# Minibinder designs against L-dopachrome isomerase

The target is L-dopachrome isomerase from Omphalotaceae.

Target sequence: MPTIDLKTNVPIQKTDQFILELSKLGADTLGKPEKFINVTVSTQPMTFQGTLDPAFQCTVTSLGNLDSASCARYSKAFFDHFEKTLGVKDDRGYM

Starting binder sequence: SEEEVPVPEAPYRRLVALGGDAEVLEARAQRNEEKGRTLVVVNFRLPDGEEFFISQIVKNEDLNQ

Nothing here is measured; all structures and outcomes are computed predictions.

## The binder's strands and the target's helix and loops

With Gln30Phe, Lys35Arg and Glu50Arg, the binder is predicted to bind more loosely than the starting design, which is kept. On binder strand 1, Gln30 hydrogen bonds to target Lys76, whereas the nonpolar phenylalanine rests on target Ala72. Binder Arg35, in a loop, gains a salt bridge to target Asp90, and position 50 makes no steady contact either way. The lost hydrogen bond may matter, but the three effects cannot be separated.

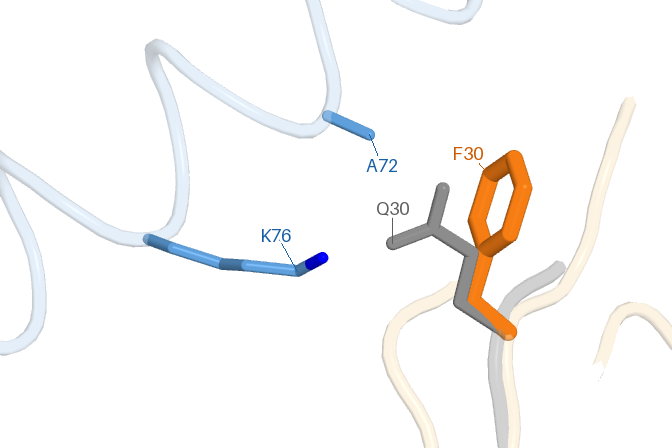
Gln30Phe beside target Ala72 and Lys76, with the old side chain in gray, the new one in orange and target residues in blue. In every panel, a dashed line is a polar contact in that particular model; the text follows the consensus of the predictions, so the two can differ.

The predicted consequence of Leu18Ile, Asn43Glu and Gln56Arg is weakened binding. In the binder's helix, position 18 still touches target Tyr94. On strand 3, Arg56 keeps its own Tyr94 contact and reaches target Phe48 and the Asp91 backbone. On strand 2, Glu43 lies against target Leu66 but loses asparagine's hydrogen bond to its backbone. Placing a carboxylate near target Asp67 could be one cost.

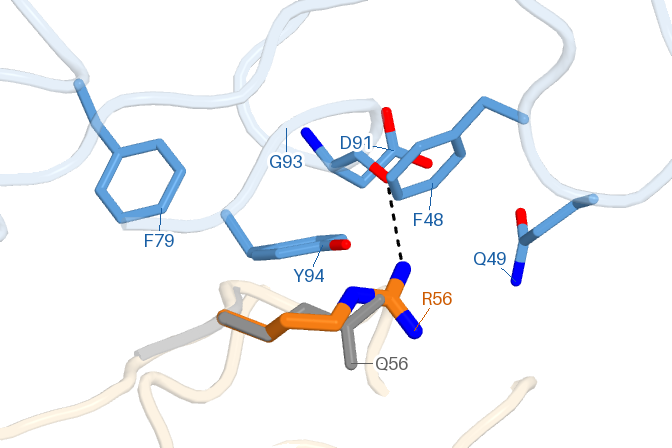
Gln56Arg with target Phe48, Asp91 and Tyr94.

In the Glu2Gln mutant, predicted target binding is preserved. Binder Glu2, in a loop, forms a salt bridge with target Lys76, and glutamine stays against that lysine through a hydrogen bond. A neutral polar partner therefore appears sufficient. With no clear gain, the substitution is not carried forward.

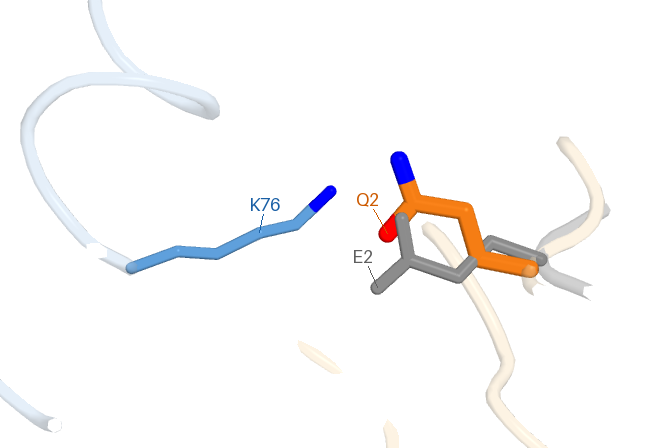
Glu2Gln with target Lys76.

It seems that Ser55Trp, placed in the best design so far, is highly unfavorable to predicted binding. Ser55, on binder strand 3, hydrogen bonds to target Ser75 while its backbone pairs with that of target Met95. With tryptophan, the binder cannot be placed reliably on the target. The large ring probably lacks room where the backbones run so close.

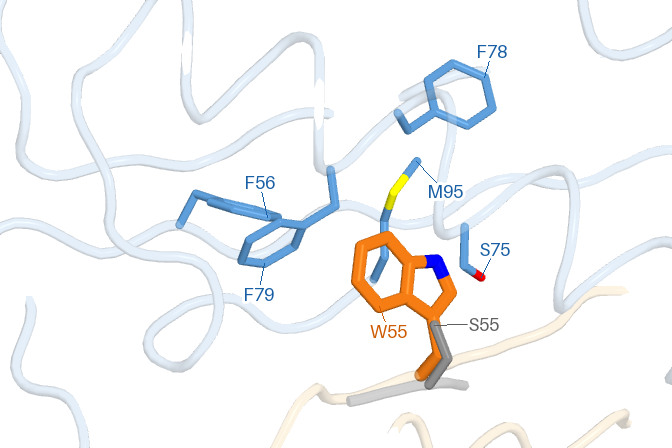
Ser55Trp with target Ser75, Phe78, Phe79 and Met95.

With Lys35Asp, Asn43Arg and Ile57Thr, the binder is expected to bind far more loosely than the best design so far. Binder Arg43 keeps the hydrogen bond to the target's Leu66 backbone, and its packing shifts from target Ser68 to Leu66 and Asp67. On strand 3, Thr57 still touches target Asp90 but loses Phe79. Binder position 35 reverses its charge without any steady contact. No single substitution can be blamed from this design.

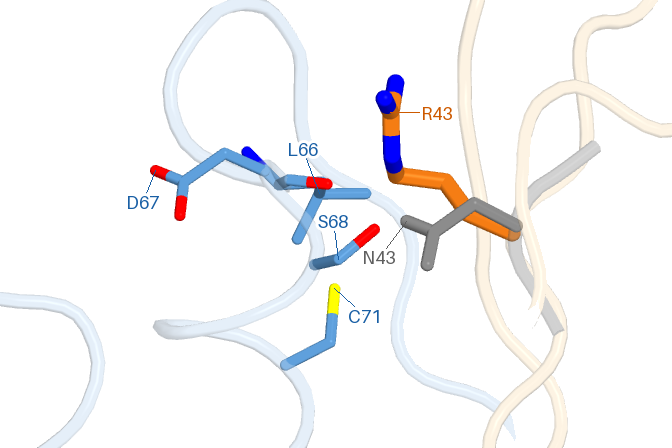
Asn43Arg with target Leu66, Asp67, Ser68 and Cys71.

The computed consequence of Phe53Leu, Ser55Val and Gln56Met is greatly weakened binding. The original strand 3 residues cover a long stretch of the target: Phe53 sits on Val60, Leu66 and Cys71, Ser55 bonds to Ser75 and Met95, and Gln56 touches Tyr94. The new design yields no dependable arrangement of the complex. Losing the aromatic ring or exchanging the hydroxyl for a branched nonpolar group could each contribute.

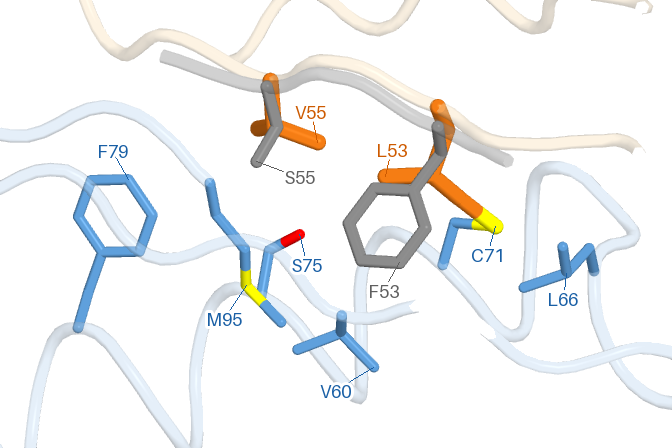
Phe53Leu and Ser55Val with target Val60, Leu66, Cys71, Ser75, Phe79 and Met95.

## Binder strand 3 and the loop at position 35

In the Glu50Arg mutant, predicted target binding is enhanced, and this becomes the best design so far. Neither side chain touches the target steadily, so direct contacts do not explain the gain. Next door, binder Glu51 now engages target Asn65 and the Leu66 backbone, while binder Asn43 and Phe53 let go of Leu66. Binder Glu26 also gains a hydrogen bond to the target's Ser68 backbone. The benefit may be indirect, and it suggests that the first design suffers from Gln30Phe, Lys35Arg or both.

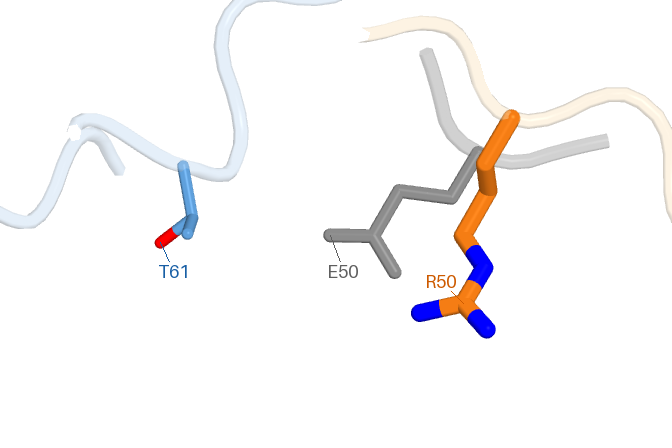
Glu50Arg with target Thr61.

Lys35His, placed in the best design so far, seems strongly unfavorable to modelled binding. Neither lysine nor histidine holds a lasting target contact from this binder loop, so the contacts leave the large loss unexplained. Histidine is shorter and mostly uncharged, which might alter the loop's shape or its long-range electrostatics.

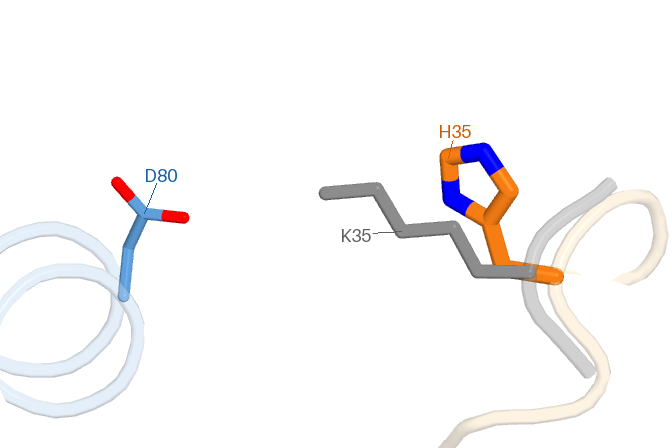
Lys35His with target Asp80.

With Ile54Arg, Gln56Ser and Lys59Arg, the binder is predicted to bind more tightly than the best design so far, and all three are carried forward. Little changes along strand 3. Ile54 only grazes target Met95, and Arg54 grazes both it and Thr59. Ser56 stays on target Tyr94, and Arg59 retains lysine's packing and salt bridge with target Asp91. These contacts do not account for the gain, although arginine's broad guanidinium group generally pairs well with aspartate.

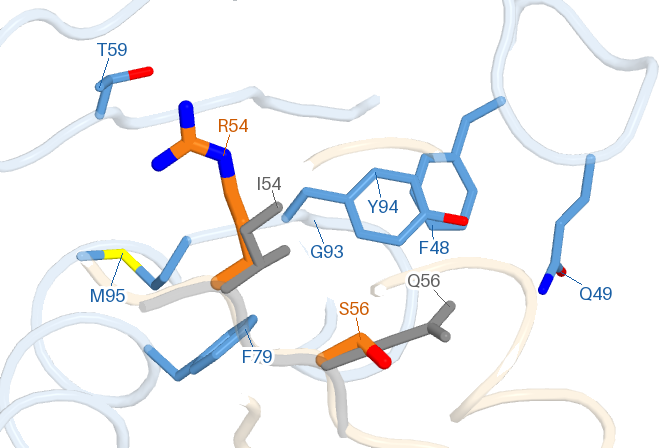
Gln56Ser and Ile54Arg with target Thr59, Tyr94 and Met95.

## Binder strands 2 and 3 across the target helix

The predicted consequence of Asn43Leu is preserved binding, and asparagine stays. Binder Asn43 now touches only target Ser68, whereas leucine also reaches Leu66, Asp67 and Cys71. Meanwhile, binder Glu26 loses its hydrogen bond to the target's Ser68 backbone. The broader packing and the lost bond may roughly cancel.

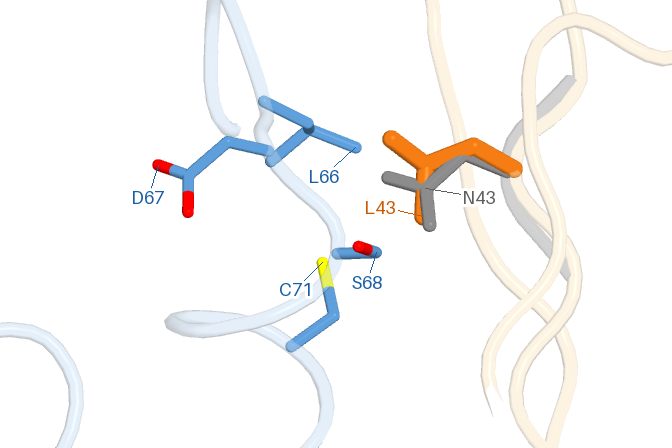
Asn43Leu with target Leu66, Asp67, Ser68 and Cys71.

In the mutant carrying Leu18Lys, Leu39Tyr and Ile57Thr, computed target binding is sharply diminished. Leu39, on binder strand 2, nestles against Ala72, Ser75 and Lys76 of the target helix, but tyrosine only brushes target Lys76 and Asp90. Thr57 again loses target Phe79, and Lys18 stays on target Tyr94 while bringing a charge to that contact. A poor fit of the bulkier tyrosine is a plausible cause, though it is not tested alone.

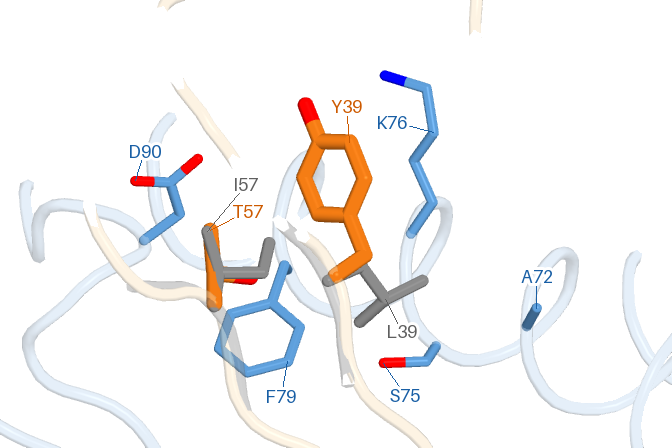
Leu39Tyr and Ile57Thr with target Ala72, Ser75, Lys76, Phe79 and Asp90.

It seems that Arg54Val, Ser55Leu and Ser56Gly are together very unfavorable to predicted binding. The model gives no trustworthy placement, so the fate of the contacts with target Ser75, Tyr94 and Met95 is unknown. The same happens with tryptophan and valine at binder position 55, which suggests a need for a small polar side chain there. Glycine at binder position 56 may also loosen the strand.

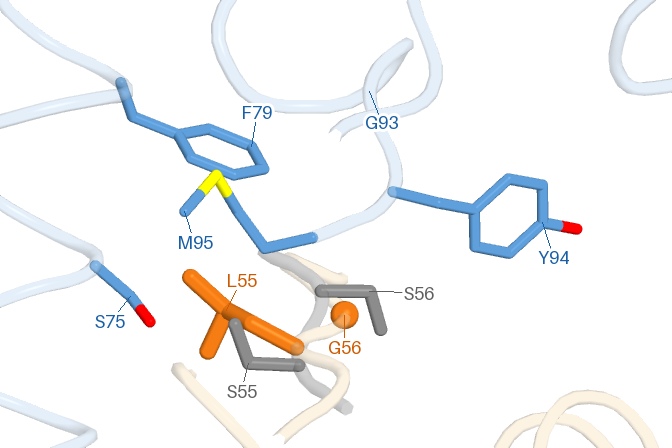
Ser55Leu and Ser56Gly with target Ser75, Phe79, Tyr94 and Met95.

With Glu9Lys, Asn43Arg and Arg54Ile, binding is expected to be much looser than in the best design so far. Position 9, in the binder's helix, has no steady contact before or after, and Ile54 only skims target Met95. Arg43 leaves target Ser68 for Leu66 and Asp67 and bonds to the Leu66 backbone. Binder Arg28 and Val41 lose their packing on target Ala69 and Cys71, respectively. The long arginine may unsettle the sheet against the helix, but the other substitutions could share the cost.

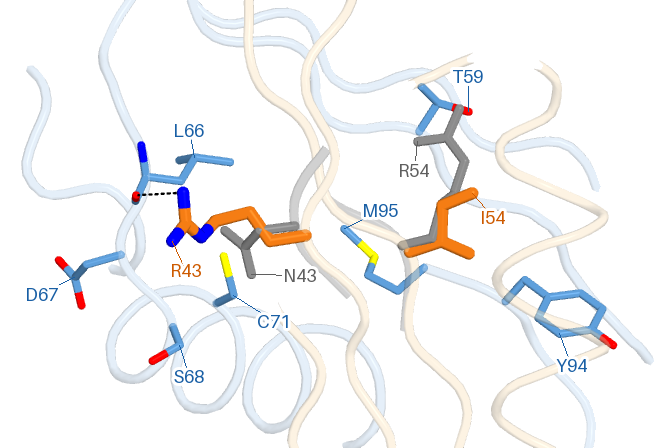
Asn43Arg and Arg54Ile with target Thr59, Leu66, Asp67, Ser68 and Met95.

The modelled consequence of Asn43Tyr is weakened binding. Tyrosine keeps target Ser68, adds Leu66, Asp67 and Cys71, and hydrogen bonds to the Leu66 backbone. Strand 3 picks up contacts too, but binder Glu26 loses its bond to the target's Ser68 backbone, Glu51 leaves target Asn65, and Arg59 loses its salt bridge to target Asp91. Accommodating the ring apparently costs more across the interface than it gains locally.

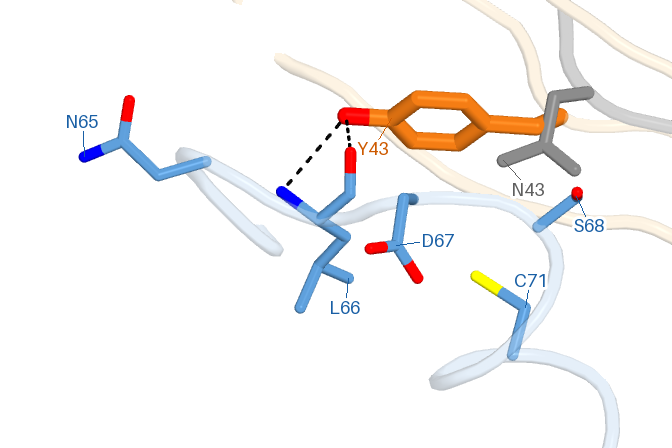
Asn43Tyr with target Asn65, Leu66, Asp67, Ser68 and Cys71.

## The target loops around Leu66 and Asp90

In the Ile57Thr mutant, predicted target binding is preserved, and isoleucine is retained. Threonine keeps target Asp90 and gives up Phe79, which binder Leu39 now touches, perhaps in compensation. This substitution alone is thus unlikely to explain the large losses in the earlier designs containing it, though it might matter more when Leu39 is also replaced.

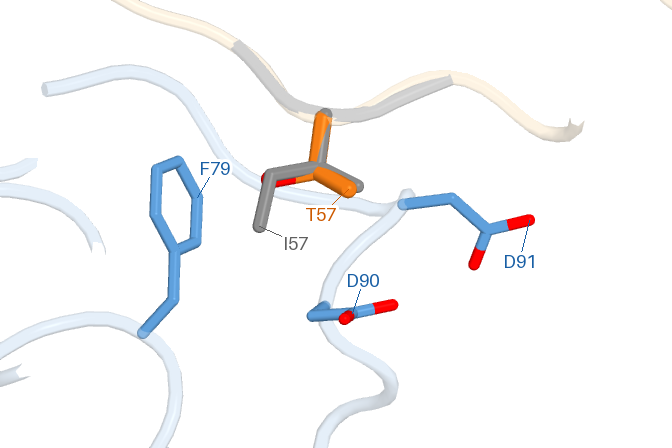
Ile57Thr with target Phe79, Asp90 and Asp91.

Arg54Ser, Ser56Val and Ile57Val, placed in the best design so far, seem unfavorable to computed binding. Val56 still meets target Tyr94, Val57 still meets target Phe79 and Asp90, and Ser54 adds a hydrogen bond to the target's Met95 backbone. These local contacts do not explain the decline. It may reflect the removal of Arg54's charge, or the loss of binder Glu26's bond to the target's Ser68 backbone and Glu51's packing on target Leu66.

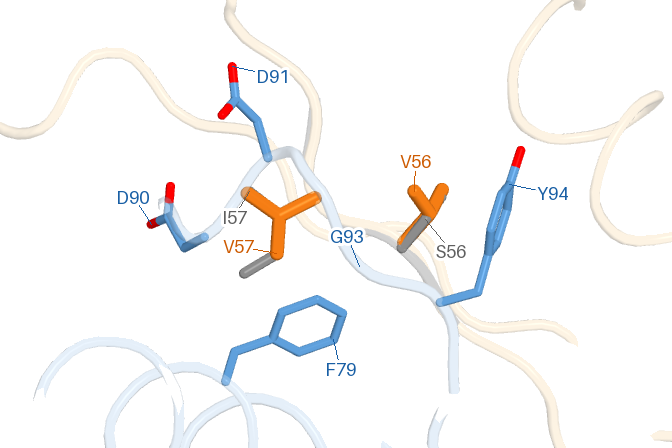
Ile57Val and Ser56Val with target Phe79, Asp90 and Tyr94.

With Glu51Arg, the binder is predicted to hold more loosely than the best design so far. Glu51, on strand 3, lies against target Asn65 and Leu66 and hydrogen bonds to the Leu66 backbone. Arginine keeps only the Leu66 packing, while its backbone pairs with target Ser62. This loop probably suits a hydrogen bond acceptor, which arginine's side chain is not. The charge reversal that helps at binder position 50 does not transfer to its neighbor.

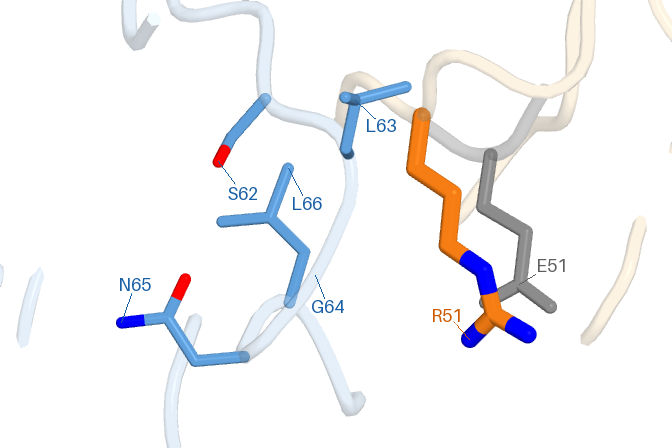
Glu51Arg with target Ser62, Asn65 and Leu66.

The expected consequence of Lys35Thr, Asn43Arg and Ser56Arg is weakened binding. Arg56 adds packing on target Phe48 and hydrogen bonds to Tyr94 and the Asp91 backbone. Arg43 again moves from target Ser68 to Leu66 and Asp67, and binder Glu26 loses part of its hold on Ser68. Thr35, like lysine, has no steady contact. Other single substitutions at binder positions 35 and 43 lower predicted binding, so either site could outweigh the new contacts.

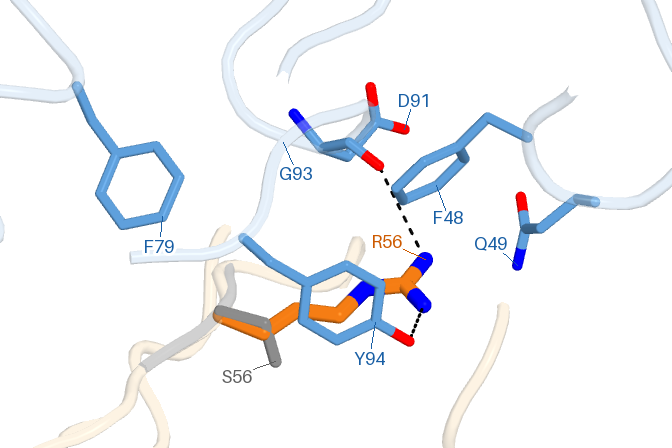
Ser56Arg with target Phe48, Asp91 and Tyr94.

In the mutant carrying Glu26Lys, Arg37Asn and Arg59His, predicted target binding is preserved, and the substitutions are not adopted. On strand 1, Lys26 touches target Ser68 without glutamate's hydrogen bonds. The salt bridges from binder Arg37 and Arg59 to target Asp90 and Asp91 give way to hydrogen bonds from Asn37 and His59 to Asp90. Binder Glu51 leaves the target's Leu66 loop as Asn43 regains its bond there, and binder Asp62 sits near the like-charged target Asp91. The new hydrogen bonds may offset these costs.

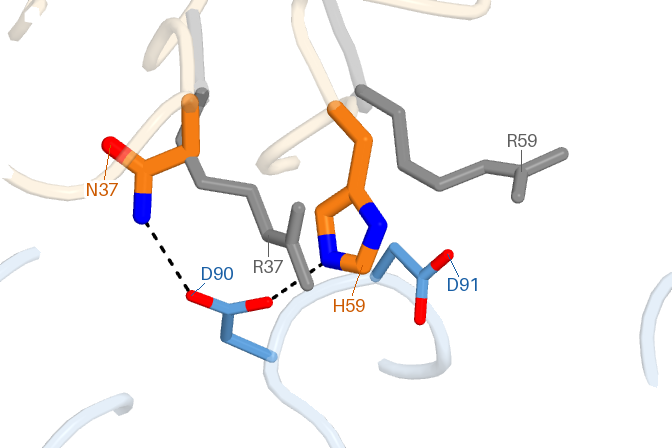
Arg59His and Arg37Asn with target Asp90 and Asp91.

## The whole interface

The best design overall carries Glu50Arg, Ile54Arg, Gln56Ser and Lys59Arg. Its predicted binding is far better than that of the starting design, and its interface is modelled with confidence.

Final binder sequence: SEEEVPVPEAPYRRLVALGGDAEVLEARAQRNEEKGRTLVVVNFRLPDGREFFRSSIVRNEDLNQ

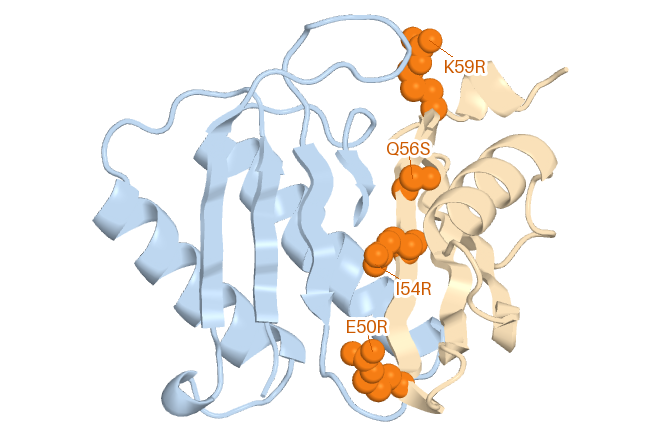
The whole final complex, with the target in pale blue, the binder in pale orange and side chains that differ from the start as orange spheres.

## What the target wants from a binder

The predictions favor a sheet laid across the target helix, with strand 3 paired to the backbone of target Met95. The clearest preference is for serine at binder position 55, bonded to target Ser75. Nonpolar binder residues supply the surrounding packing: Leu39 and Val41 around target Ala72, Phe53 on target Leu63, Cys71 and Tyr74, and Leu15 and Leu18 on target Tyr94. None of these is varied alone. Binder position 57 accepts isoleucine or threonine, and position 43 accepts the medium-sized asparagine or leucine.

At the edges, the predictions favor polar partners: binder Glu51 for the target's Leu66 backbone, Glu26 and Arg28 for target Ser68, Glu2 and Gln30 for target Lys76, and Arg37 and Arg59 for target Asp90 and Asp91. Neutral hydrogen bonding residues can apparently stand in at binder positions 2, 37 and 59. Binder Arg50 and Lys35 are favored despite lacking steady contacts, and Arg54, Ser56 and Arg59 are favored as a set.

The predictions argue against larger or nonpolar residues at binder position 55, tyrosine and probably arginine at 43, arginine at 51, and replacing Lys35. More tentatively, they disfavor tyrosine at 39. Extra contacts from a large side chain are a poor guide to predicted binding here, because they often come with losses elsewhere in the interface.